# A minibinder against a bacterial phosphoesterase

Target, a bacterial phosphoesterase: MSDASLVIGLISDTHGQVRADVHRALGGVAFILHAGDVCGDEVLMELDLIAPTIAVRGNCDDPDHPRLVRAIERVERGVRIHVSHGHELGVPTVDRLLAAYDADVIVYGHTHRPLFARAGARLVVNPGAAGPRRFDIVPSVARLTIGAGGAVDVELVELSA

Starting binder, 86 residues: NLREIERLFRLYMRRFRDGQRRIPPRRFRLDAEEDDDSSSSYGSFDPERFLRNLRRVLRAEFARELPRVPPGERERMLQRMMRSFQ

Structure prediction before any mutation:
Amino acid sequence: MSDASLVIGLISDTHGQVRADVHRALGGVAFILHAGDVCGDEVLMELDLIAPTIAVRGNCDDPDHPRLVRAIERVERGVRIHVSHGHELGVPTVDRLLAAYDADVIVYGHTHRPLFARAGARLVVNPGAAGPRRFDIVPSVARLTIGAGGAVDVELVELSA
Amino acid sequence: NLREIERLFRLYMRRFRDGQRRIPPRRFRLDAEEDDDSSSSYGSFDPERFLRNLRRVLRAEFARELPRVPPGERERMLQRMMRSFQ
Repeated sequence: MSDASLVIGLISDTHGQVRADVHRALGGVAFILHAGDVCGDEVLMELDLIAPTIAVRGNCDDPDHPRLVRAIERVERGVRIHVSHGHELGVPTVDRLLAAYDADVIVYGHTHRPLFARAGARLVVNPGAAGPRRFDIVPSVARLTIGAGGAVDVELVELSA
Repeated sequence: NLREIERLFRLYMRRFRDGQRRIPPRRFRLDAEEDDDSSSSYGSFDPERFLRNLRRVLRAEFARELPRVPPGERERMLQRMMRSFQ
């Protein structure tokens, strides 16, 4: 119940495709946060089969899409979570993200490269790109776990199919 | 239109079948030094939750694509579609 860990699915840069492995990789999450470049309604519909999905707008997304917001701001078990695509900063570096957003966990996308970085008690996360394979980058998603006391952990999950 | 709903249903039933396979994903924790054990039930698929969500998603799609069909009839169409798989 409330003493169990809260697991949040993190996904980004689907570019119109939900790989079959996403269903297992994000199995059991309470909800999904999509860090942008969704690129199609069918992505959101399919992710909704896994868990309730909230998504930000990326640079390939329709600026008027009714389900996409500029950024997500949430508080979960006292942990402040920010999600934006990152393209609004030009090149989203860890330093720029930490300077731009006042949150305990900052989630972004855009670069298609997974990244987990700690800065004191703060965490910067890129779950990688989950859509079509680009160059030699293995597609991925992430699982964000918040424990009962607000302890934060993150795992990268690579997608093979 | 109904053909689009049927296409989505077929795709999502493939996802249901694929989700029940036990293939351990490669995973990397922030504080881990090596890959995690492949024998984990980590990221387990929940078929009952999937089917519950599927009914909800398709019900909304029926309403959007077939707004002139009465809700009771749309529900019967949805239930027939779900039965054809089970």

The site had a helical part and a strand edge. The binder's first two helices lay against the target surface bearing A20, H23, E42, M45, E46 and L49, while its short strand paired with the target's backbone from V154 to E158. All structures and binding outcomes here were computed, with a predicted interface rating standing in for any measurement.

## Helix 1 and the strand

The first design combined E4R and F28Y, and it ranked higher than the starting binder. In helix 1, E4 had placed a negative charge near the target's E42, whereas R4 packed against that glutamate and formed a salt bridge. On the strand, Y28 kept the phenylalanine's backbone hydrogen bond to target L156 and its packing on L156 and E158. Turning repulsion into attraction was the likelier source of the gain, although the replacements were not separated. Both entered the current lead.

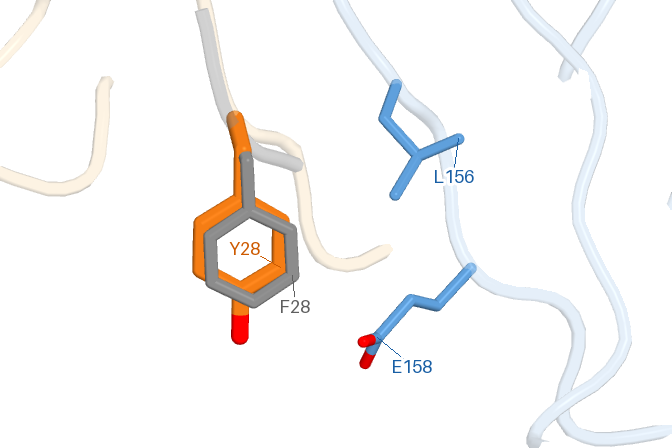
Close-up of F28Y with target L156 and E158, showing the old side chain in gray, the new one in orange and target residues in blue. Only one of the repeated predictions is pictured each time, with dashes for its possible hydrogen bonds; the text follows the consensus of the predictions, so the two can differ.

R15L, further along helix 1, was predicted to bind far more weakly than the current lead. The arginine had hydrogen-bonded to the backbone of target V18, packed on A20 and H23, and formed a salt bridge with E46. Leucine only packed on E46. The pocket appeared to need a long side chain with a charged, hydrogen-donating tip, and R15 stayed.

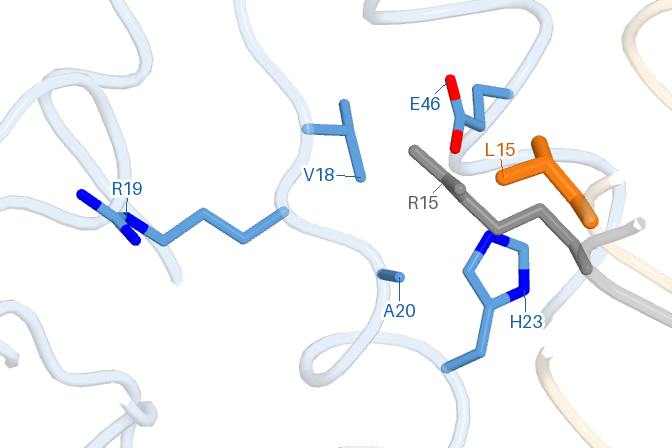
R15L with target V18, R19, A20, H23 and E46.

With D18S, the design came out far behind in the prediction. Binder D18 had only grazed target R24, while S18 made a hydrogen bond to it involving the backbone. Binder R4 also stopped packing on target E42. These small shifts did not explain so large a drop, and D18 was kept.

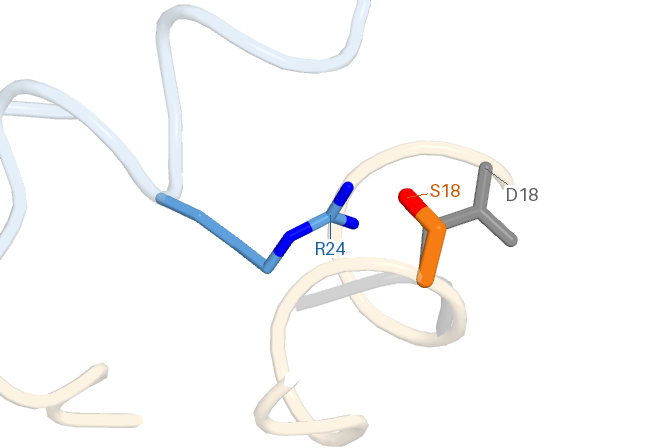
D18S with target R24.

Y12M, R21D and S41W together gave a much poorer predicted binder. M12 packed on target E46 and L49 as the tyrosine had, the binder's new D21 turned a marginal contact with target R24 into a backbone hydrogen bond, and loop position 41 had no steady contact either way. Elsewhere, binder R4 and L8 stopped packing on target E42, R7 lost its salt bridge there, and R27 approached the like-charged target R143. A loosened helix 1 may have been the cost, but no single replacement could be blamed, and none was kept.

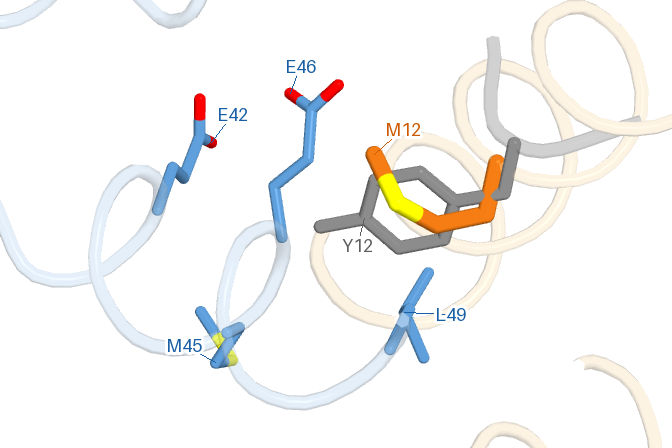
Y12M with target E42, M45, E46 and L49.

R15M ranked far below the current lead. The complex could not be modelled with confidence, so there were no new contacts to read. Methionine is long and flexible like arginine, but cannot supply the salt bridge to target E46 or donate a hydrogen bond to V18. Length alone was apparently insufficient.

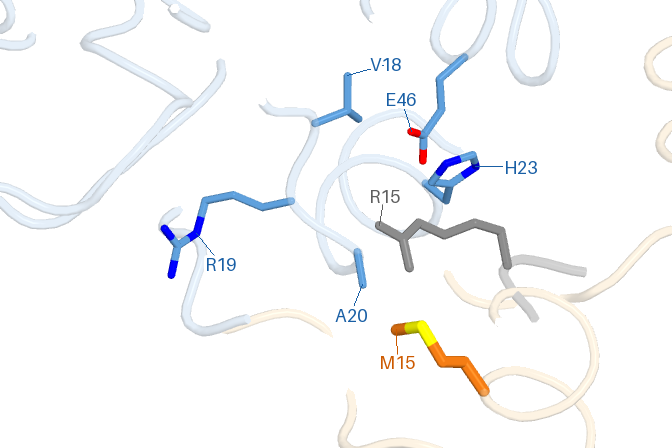
R15M laid onto the earlier design's pose, with target V18, R19, A20, H23 and E46.

The combination of R15A, R27F and L54Q was predicted to impair binding severely. Again, no reliable placement emerged. Besides R15, it removed the strand arginine that had bridged to target E155 and packed on V157, and the helix 2 leucine that had rested on target L49. Given the single replacements at position 15, losing that arginine could have been enough, leaving the other two effects unknown. The current lead stood.

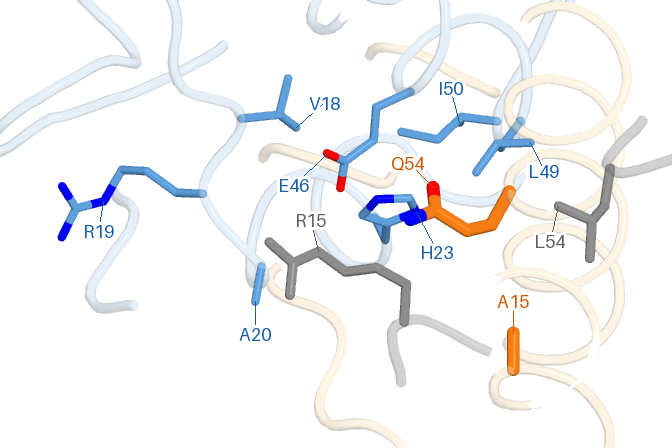
R15A and L54Q laid onto the earlier design's pose, with target V18, R19, A20, H23, E46, L49 and I50.

G19A, late in helix 1, was predicted to improve binding. Glycine had made no steady contact, whereas A19 formed a backbone hydrogen bond to target R24. Alanine favors a helix more than glycine does, so it may have steadied this stretch against the target. Binder R27 also moved near target R143, evidently a tolerable meeting of like charges. A19 joined the current lead.

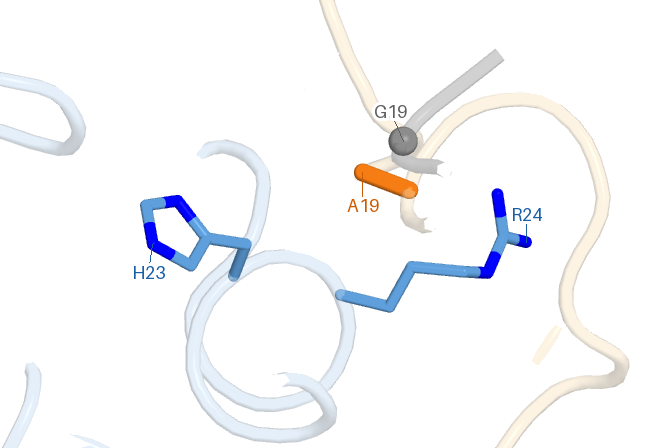
G19A with target H23 and R24.

## Helix 2 and the connecting loops

A design carrying I23T, F50M and N53I ranked much lower. The binder sat in a different pose, with loop residue T23 lacking even the isoleucine's faint contact with target R24. In helix 2, M50 touched target M45 as well as L49. I53 packed on target E42, M45 and E46, but could not reproduce the asparagine's hydrogen bond to the L49 backbone. That bond may have helped position the helix, and the broader packing did not rescue the design, which was set aside.

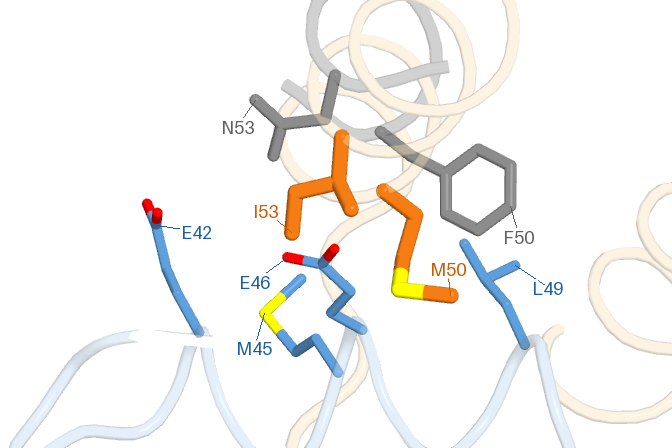
N53I and F50M with target E42, M45, E46 and L49, the old binder laid onto the new pose.

R4Q, F45Y and R56K were together predicted to weaken binding greatly. Neutral Q4 gave up the salt bridge and hardly reached target E42. K56 kept a positive charge but lost the arginine's hydrogen bond to the backbone of target D48. In the loop, Y45 packed on target H23, where phenylalanine had just brushed R24. The lost polar contacts plausibly outweighed this new packing, and the current lead was unchanged.

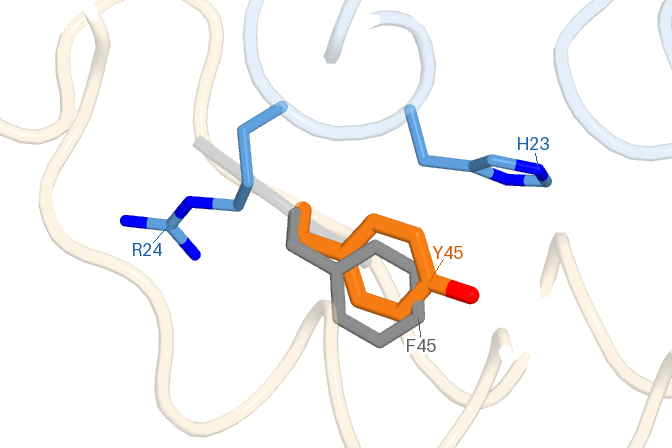
F45Y with target H23 and R24.

I23P, S44D and L54A produced a better predicted binder. Little was gained at those positions: P23 still only skimmed target R24, D44 stayed as marginal to target G27 and G28 as serine had been, and A54 largely gave up the leucine's packing on target L49. Elsewhere, binder A19 and P25 now packed on target R24 and binder R27 on E155, while Y12 left E46. Proline restricts the backbone and may have settled the loop against R24, though its share was not isolated. All three passed into the current lead.

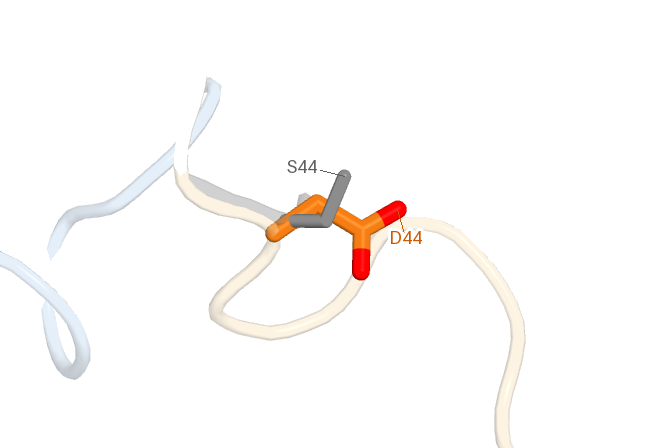
S44D, with no target residue close enough to be drawn.

## Around the helices and the strand's end

I5V left predicted binding about the same. Neither side chain at this helix 1 position touched the target steadily, so removing a methyl group probably mattered little. Binder R27 lost its packing on target E155 without apparent cost, and I5 was retained.

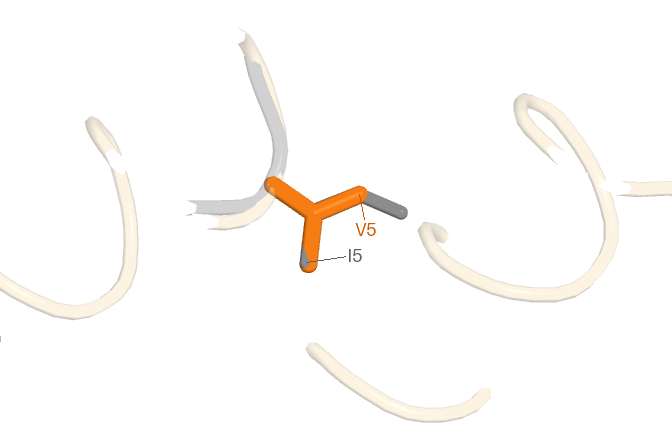
I5V, with no target residue close enough to be drawn.

With Y12L, L30Y and F50W, the prediction fell far behind the current lead. L12 still packed on target L49. Just past the strand, Y30 kept the leucine's packing on target F116, R118 and V154 and its backbone bond to V154. W50 stayed on L49 and added packing and a hydrogen bond with target H23. However, binder R7 lost its salt bridge to target E42, and L8 shifted from E42 to M45. The changed side-chain sizes may have displaced helix 1, and none was adopted.

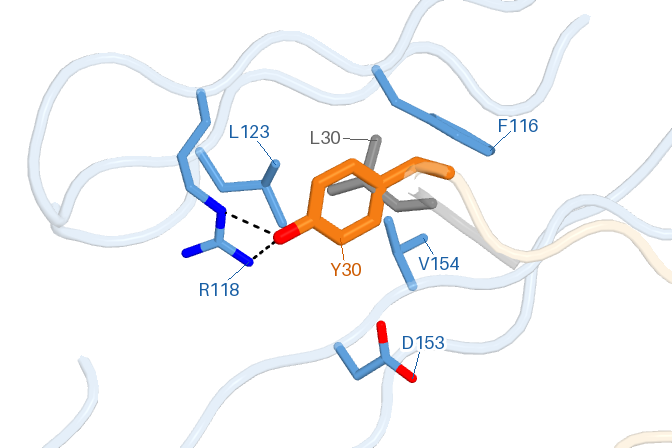
L30Y with target F116, R118, L123, D153 and V154.

The design with R4E, I5L and F50V was a far poorer predicted binder. E4 traded the salt bridge with target E42 for the original repulsion, L5 began packing on target M45, and the smaller V50 no longer reached L49. Binder Y12 gained contacts with target H23 and the L49 backbone, but P25 came away from target D21, R24 and A25. The result fitted a preference for positive charge at position 4 without proving it, and the current lead remained.

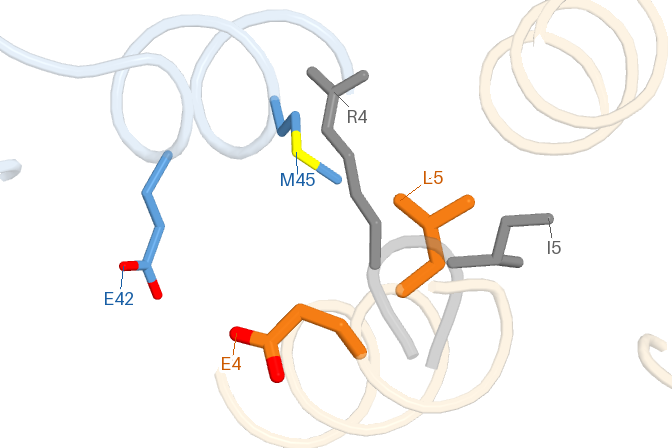
R4E and I5L with target E42 and M45, the old binder laid onto the new pose.

## The binder's two ends

N1G ranked about level with the current lead. The first residue made no steady target contact before or after, and R27's packing on target E155 again lapsed with little effect. N1 stayed.

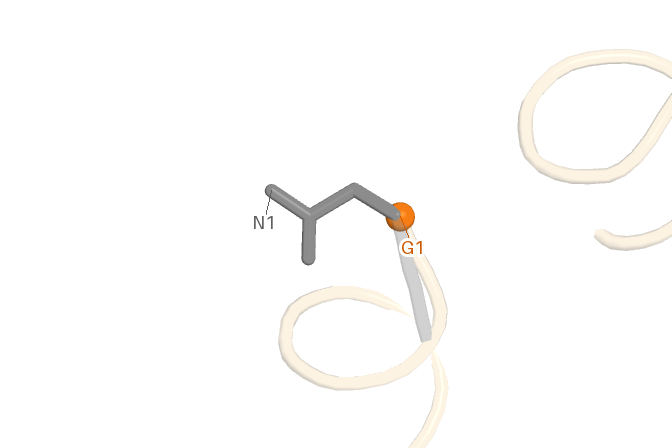
N1G, with no target residue close enough to be drawn.

F85W, in helix 3, made no appreciable difference to predicted binding. Neither ring engaged the target steadily, so the larger one probably had nothing to add. It was not carried forward.

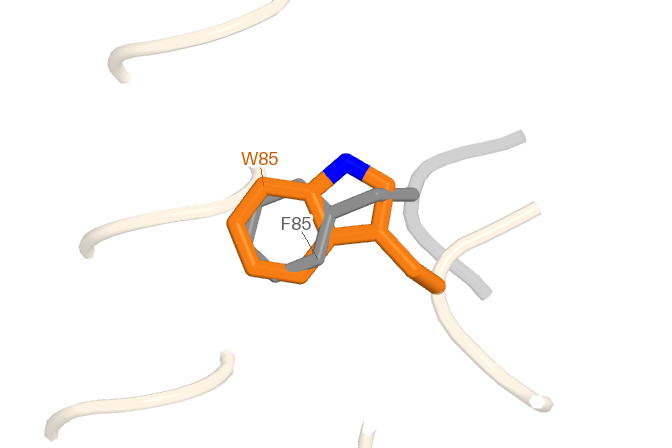
F85W, with no target residue close enough to be drawn.

## What the target favored

The best design carried E4R, G19A, I23P, F28Y, S44D and L54A. It ranked far above the start, with a confidently predicted interface.

Final sequence: NLRRIERLFRLYMRRFRDAQRRPPPRRYRLDAEEDDDSSSSYGDFDPERFLRNARRVLRAEFARELPRVPPGERERMLQRMMRSFQ

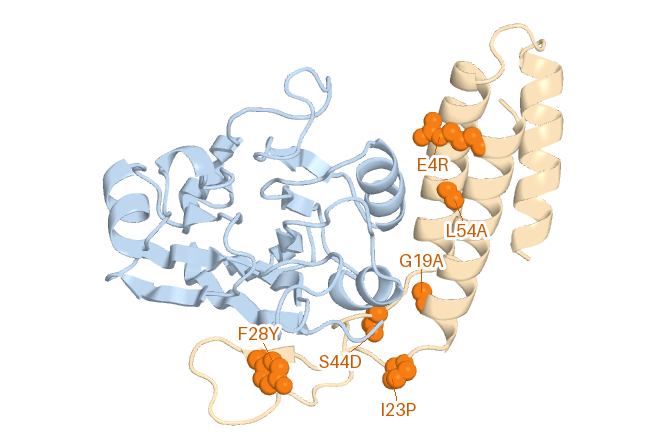
The whole final complex, with the target in pale blue, the binder in pale orange and side chains that differ from the start as orange spheres.

The predictions favored arginine at binder position 15 most clearly, reaching target E46 and the V18 backbone. They also favored positive side chains at 4 and 7 facing target E42, alanine over glycine at 19, and aspartate over serine at 18. The best design wrapped target R24 with A19 and a proline-rich loop.

Other features persisted without being tested alone. Binder Y12, F50 and V57 gave nonpolar cover to target L49, while R49 and N53 hydrogen-bonded to the nearby backbone. Binder residues 26, 28 and 30 paired with the target's strand edge, with L30 packed by F116. Binder R27 and R29 met target E155 and D153, and binder D31 met R118.

The predictions argued against nonpolar residues at 15 and, less directly, against an acid at 4, loosening helix 1 from target E42, or trading backbone hydrogen bonds for extra packing. Small changes at positions away from the interface offered no predicted gain.